Interviewer: The target is a restriction endonuclease type IV Mrr domain-containing protein from Streptomycetaceae.

Target sequence: MKAGRRTLAEVDAMSGTEFEELVAALCRRDGCAEIRRVGGSGDNGADVRGRLPDGRTMVIQCKRYAPSRAIASHEVRDLRGAQAHFDADVAIFVTTTRFSRQAEDFAVNNGILAIHRNHLGLWNNGARLESLISVNGAGQGDAKHLRRWKRAYGKRGET

Starting binder: MTLEEALKIFGDPELVRELIENMREDGMSDEEIAEFLAKIVKAELKNANVTLEEITELFKEFISQ

Structure prediction before any mutation:
Amino acid sequence: MKAGRRTLAEVDAMSGTEFEELVAALCRRDGCAEIRRVGGSGDNGADVRGRLPDGRTMVIQCKRYAPSRAIASHEVRDLRGAQAHFDADVAIFVTTTRFSRQAEDFAVNNGILAIHRNHLGLWNNGARLESLISVNGAGQGDAKHLRRWKRAYGKRGET
Amino acid sequence: MTLEEALKIFGDPELVRELIENMREDGMSDEEIAEFLAKIVKAELKNANVTLEEITELFKEFISQ
Repeated sequence: MKAGRRTLAEVDAMSGTEFEELVAALCRRDGCAEIRRVGGSGDNGADVRGRLPDGRTMVIQCKRYAPSRAIASHEVRDLRGAQAHFDADVAIFVTTTRFSRQAEDFAVNNGILAIHRNHLGLWNNGARLESLISVNGAGQGDAKHLRRWKRAYGKRGET
Repeated sequence: MTLEEALKIFGDPELVRELIENMREDGMSDEEIAEFLAKIVKAELKNANVTLEEITELFKEFISQ
């Protein structure tokens, strides 16, 4: 169905399944092939599978969380495991919230595309998936956010 | 390249403004936000005659409006 006209507030109201369908639709819009949801409890840490326009296979984890809840690093590690299980060339994590600093660092260092809320908004509004690679690890307010965190809570050592 | 052309990549400009405000609240400067958006446009267009700096300046103007 159509993607790219929904506000982030409308995305926040989706069920997890509806969010997975949105991600699948965005991938199809962008020319990805063989897109399918990996359904059911007990899957191996991926929600969507497919193939990028350049022919590389991919697995995608989707998490629709409240804005106050960040993606933890172990969740990105689980996706790495799913990538290995499915023998996929590319792993992508998509969320309606932010990644913790540790989770984002892990993703970037391991070549995993980490699509946070601001990326998702741009993707949903028309930017293409493959163009988001150029801004992986950016767009979450890294340095200034960290300074505000340190003022509020003392030190950065828990990253 | 014109600002209108750059913005077409993102669809609805009002949604882009909402995202700009989110990025500001997250602590990004307007210059950082402009460069972030410009990198996406640069990757989309693959236009060898438009530099990242030129696109960044268009978004600085958009953000200031």

Designer: Every structure and outcome here comes from computation, and none has been measured experimentally.

Interviewer: What does Glu44Gln do? This glutamate, in the binder's third helix, hydrogen-bonds to target Ser131 and the Arg128 backbone.

Designer: It is predicted to improve binding and becomes the incumbent. Glutamine keeps those bonds, adds one to the target's Gly126 backbone and rests against Ala127. Its amide can donate hydrogen bonds as a carboxylate cannot, which probably suits this loop.

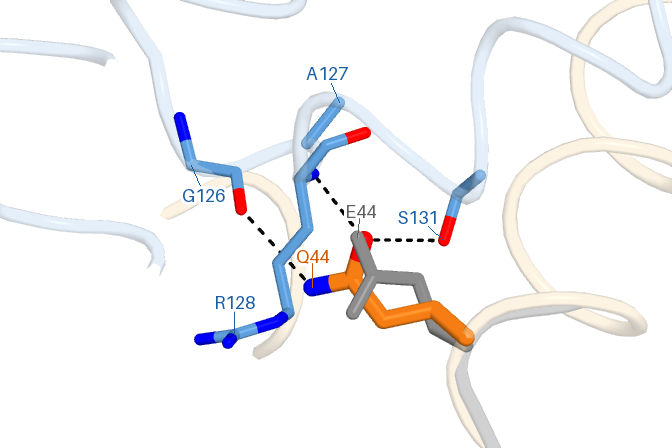
Glu44Gln with target Gly126, Ala127, Arg128 and Ser131, showing the old side chain in gray, the new in orange and the target in blue. Throughout, dashed lines are the polar contacts of just the one model drawn; the text follows the consensus of the predictions, so the two can differ.

Interviewer: And Ile9Val/Pro13Ala/Leu15Arg/Ala48Pro? Ile9 grazes the target's 125–127 stretch, Leu15 touches target Arg5 and Asn125, and the others make no lasting contact.

Designer: The mutant ranks higher, so all four carry forward. Val9 forms a backbone hydrogen bond with target Ala127, and Arg15 still meets Asn125, though binder Asp12 loses its bond there. No single mutation can take the credit.

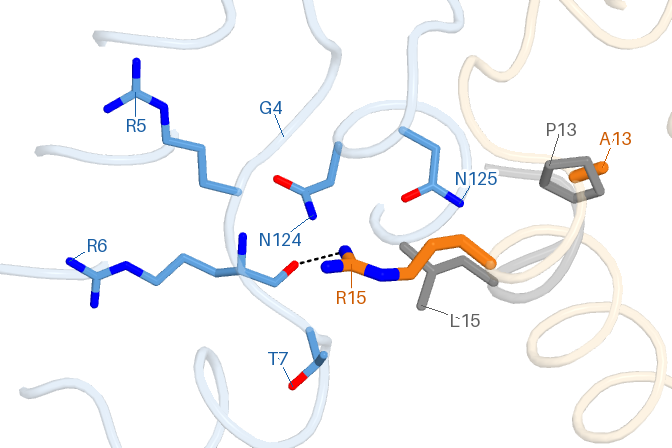
Leu15Arg and Pro13Ala with target Arg5, Asn124 and Asn125.

Interviewer: Gly27Ala changes a loop residue that just brushes target Lys144.

Designer: Computed binding is essentially unchanged, and glycine stays. Alanine only skims target Asp142, suggesting a peripheral position.

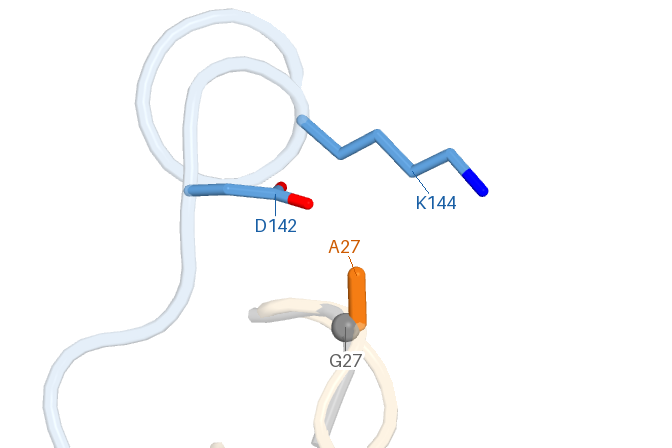
Gly27Ala with target Asp142 and Lys144.

Interviewer: How about Met23Ser/Leu37Asn/Ala43Leu/Gln44Met? The first three touch target Asn118, Leu122 and Ser131 respectively, while Gln44 bonds to the 126–128 loop.

Designer: Computed binding goes down sharply, and no reliable complex emerges. Losing the amide and putting a polar group beside target Leu122 are both plausible causes.

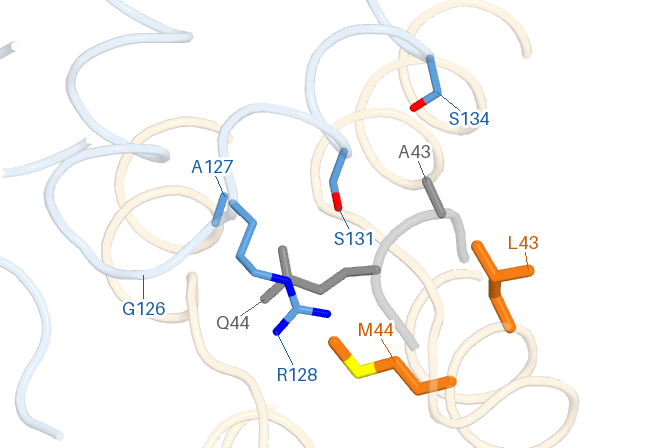
Gln44Met and Ala43Leu with target Gly126, Arg128, Ser131 and Ser134.

Interviewer: What about Ile40Met alone? The isoleucine lies against target Leu132 and Val135.

Designer: That is computed to be strongly unfavorable. Methionine keeps both neighbors and also reaches target Leu122 and Ser131, so lost contact is not the explanation. A long, flexible chain may fit here less well than a compact, branched one.

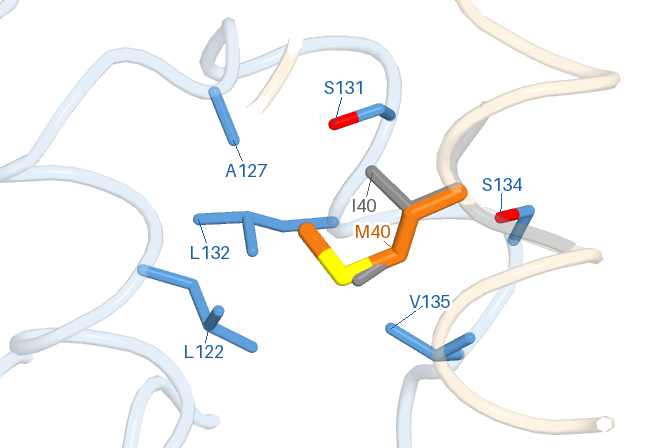
Ile40Met with target Leu122, Ser131, Leu132 and Val135.

Interviewer: Take Phe10Tyr/Met23Leu/Phe36Lys/Leu37Tyr. Phe10 touches target Leu122 and Ala127, Met23 meets Asn118, and Leu37 meets Leu122. Phe36 spans target His119, Leu122, Val135, Ala138 and Gly139.

Designer: It ranks far lower, with its placement uncertain. Swapping a ring for a charge on that largely nonpolar patch is a likely culprit, though it is not isolated.

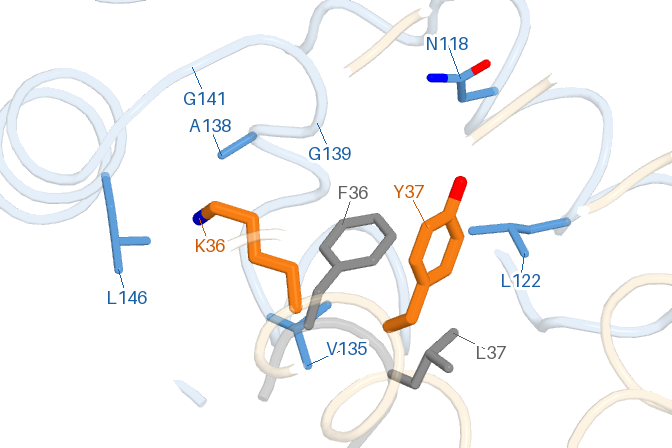
Phe36Lys and Leu37Tyr with target Leu122, Val135, Ala138 and Gly139.

Interviewer: And Val9Phe/Arg15Gln/Leu19Tyr/Ala43Thr? On the target, Val9 bonds to the Ala127 backbone, Arg15 touches Asn125, Leu19 covers Gly121 and Leu122, and Ala43 meets Ser131.

Designer: The set is predicted to impair binding greatly. Tyr19 gains target Leu8 and Asn125, and Thr43 bonds to Ser134. However, binder Gln44 loses Gly126 and Ala127, and Ile40 loses Leu132. The added bulk may shift the third helix.

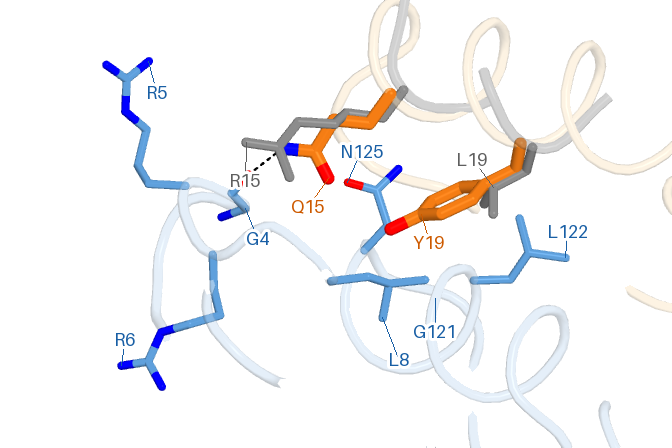
Leu19Tyr and Arg15Gln with target Leu8, Gly121, Leu122 and Asn125.

Interviewer: Arg15Lys/Leu19Phe/Ile40Met/Gln44Lys alters the contacts with target Asn125, Leu122, Val135 and the 126–128 loop, respectively.

Designer: Computed binding drops steeply, leaving no trustworthy arrangement. Met40 already fares badly alone, and Lys44 could be repelled by target Arg128.

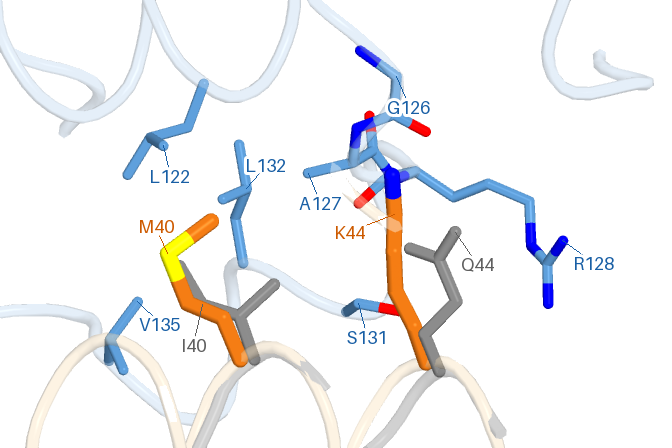
Ile40Met and Gln44Lys with target Arg128, Ser131, Leu132 and Val135.

Interviewer: What does Arg15Val do, where arginine leans on target Asn125?

Designer: It ranks about level, and the incumbent keeps arginine. Valine makes the same contact, so neither length nor charge seems essential.

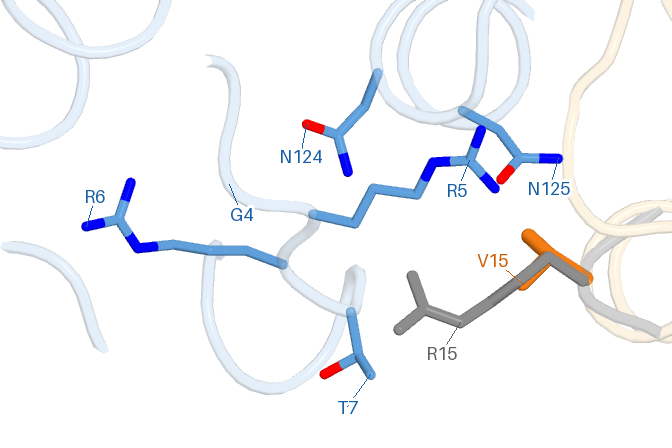
Arg15Val with target Arg5, Asn124 and Asn125.

Interviewer: Gln44Glu restores the starting residue, where glutamine bonds to target Ser131 and the Gly126 and Arg128 backbones.

Designer: The reversal is computed to be unfavorable. The contacts with target Gly126 and Ala127 disappear, supporting the idea that this loop prefers a donor, even with positively charged Arg128 nearby.

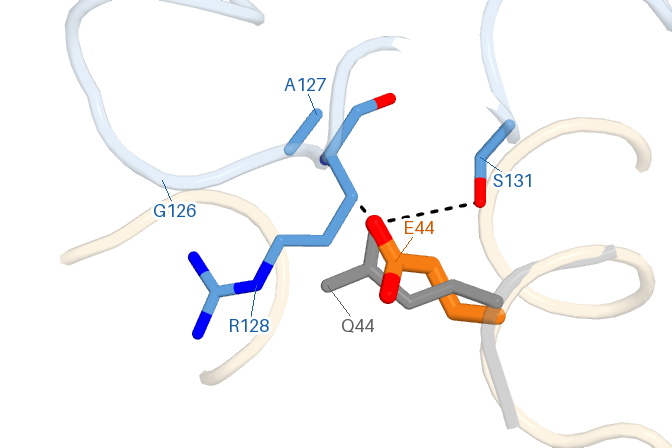
Gln44Glu with target Gly126, Ala127, Arg128 and Ser131.

Interviewer: And Phe10Trp/Glu25Pro/Asp26Glu? Phe10 sits against target Leu122 and Ala127, Glu25 has no regular partner, and Asp26 hydrogen-bonds to target Asn118.

Designer: This mutant ranks lower. Trp10 and Glu26 keep those partners, and a few contacts appear elsewhere, but binder Val9 loses its backbone bond. Proline may strain the second helix, although the contacts leave the cause open.

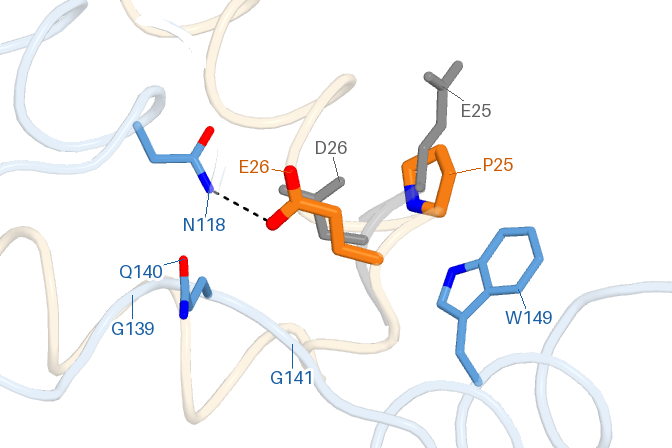
Asp26Glu and Glu25Pro with target Asn118, Gln140 and Trp149.

Interviewer: How does Phe10His/Phe36Thr/Gln44Val fare? Both rings flank target Leu122, and the glutamine holds the 126–128 loop.

Designer: Computed binding goes down heavily, and the docking is unresolved. The mutant gives up both nonpolar rings and the amide, probably weakening several anchors together.

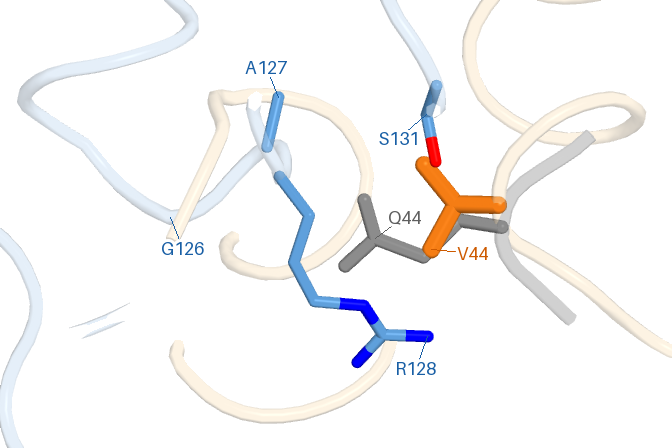
Gln44Val with target Gly126, Ala127, Arg128 and Ser131.

Interviewer: Consider Leu19Phe/Lys39Ser/Ala43Met/Gln44His. Leu19 covers target Gly121 and Leu122, Lys39 meets Ser134 and Val135, and the last two both contact Ser131.

Designer: It is predicted to impair binding severely, with no dependable binding mode. Larger residues at 19 and 43 may crowd the target's helices, and histidine may not reproduce glutamine's bonds.

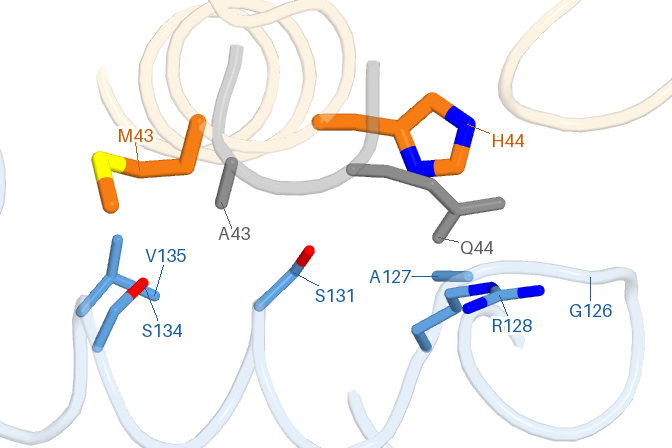
Gln44His and Ala43Met with target Gly126, Arg128, Ser131 and Ser134.

Interviewer: What about Glu25Arg/Asp26Thr/Ile40Val? Glu25 lacks a stable contact, Asp26 bonds to target Asn118, and Ile40 touches target Leu132 and Val135.

Designer: The combination is computed to be favorable and becomes the incumbent. Thr26 keeps the Asn118 bond, Val40 retains only Val135, and Arg25 finds no partner. Binder Lys46 gains a salt bridge to target Glu130, although Val9 loses its backbone bond and Arg15 approaches the like-charged target Arg5. Valine may let the helix settle differently, but the contributions cannot be separated.

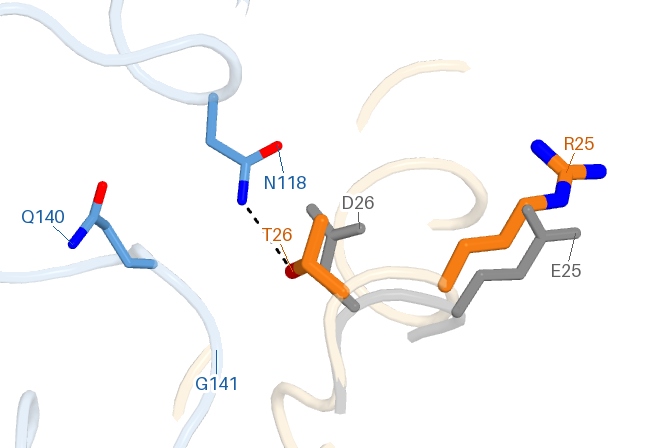
Asp26Thr and Glu25Arg with target Asn118, Gln140 and Gly141.

Interviewer: And Arg15Phe/Met23Leu/Gly27Met/Leu52Tyr? Arg15 and Met23 touch target Arg5 and Asn118, while Gly27 and Leu52 only graze target Gly141 and Thr159.

Designer: It ranks much lower, and the model cannot place it with confidence. Branching at 23 or losing the loop glycine might disturb the binder's shape, but that is conjecture.

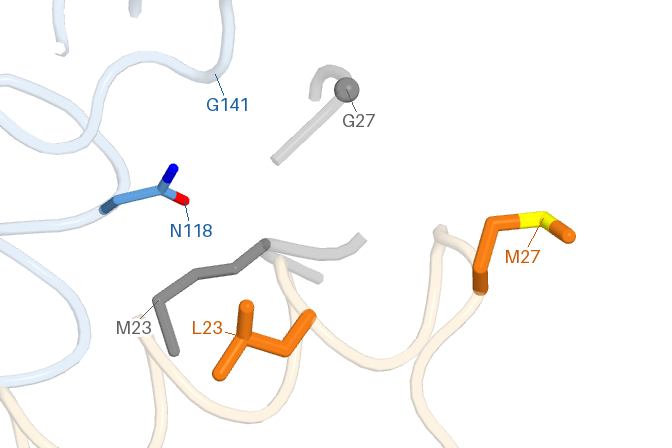
Gly27Met and Met23Leu with target Asn118 and Gly141.

Interviewer: What of Met23His/Glu35Phe/Lys39Tyr? On the target, Met23 touches Asn118, Glu35 lies against Trp149, and Lys39 contacts Val135 while bonding to Ser134 through a backbone group.

Designer: Computed binding falls a long way, with no convincing complex. Rigid rings may fit poorly where flexible chains lay.

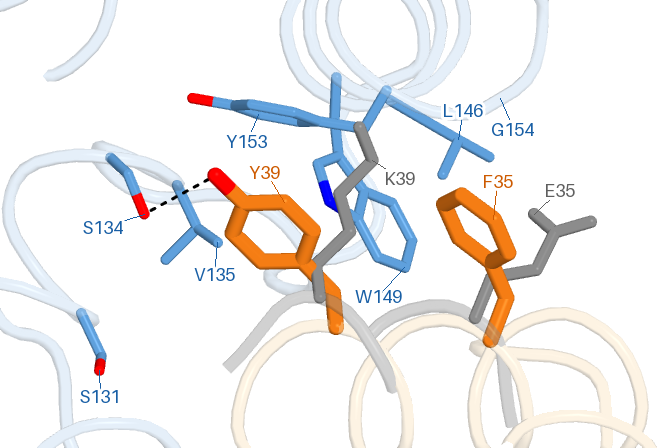
Lys39Tyr and Glu35Phe with target Ser134, Val135, Leu146 and Trp149.

Interviewer: Which design comes out best overall?

Designer: The incumbent carrying Ile9Val/Pro13Ala/Leu15Arg/Glu25Arg/Asp26Thr/Ile40Val/Glu44Gln/Ala48Pro. It ranks far higher than the start, and its interface is confidently predicted.

Final binder: MTLEEALKVFGDAERVRELIENMRRTGMSDEEIAEFLAKVVKAQLKNPNVTLEEITELFKEFISQ

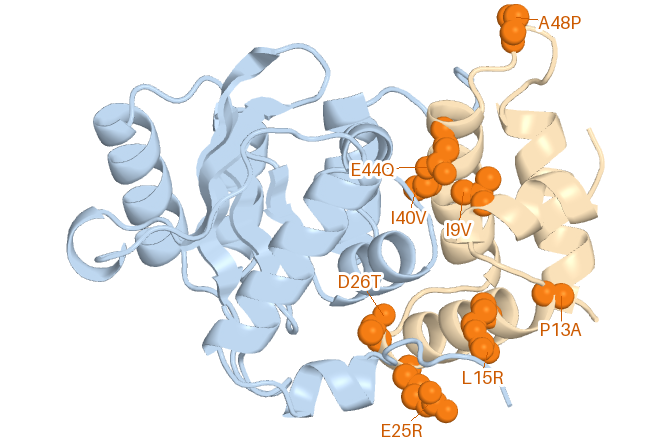
The final complex, with the target pale blue, the binder pale orange and side chains differing from the start as orange spheres.

Interviewer: What does this target want from a binder?

Designer: The predictions favor nonpolar cover over target Leu122 and Val135, supplied by binder Phe10, Leu19, Phe36, Leu37 and a compact, branched residue at 40. They favor glutamine at 44 for the target's 126–128 loop and Ser131. The best design also has Met23 and a hydrogen-bonding residue at 26 facing target Asn118, little bulk at 43, and Lys46 paired with target Glu130. Position 15 accepts arginine or valine.

The clearest things to avoid are methionine at 40 and glutamate at 44. Polar replacements at 36 or 37, rings at 19 and substitutions of Met23 also look risky, though that evidence comes only from combined mutations.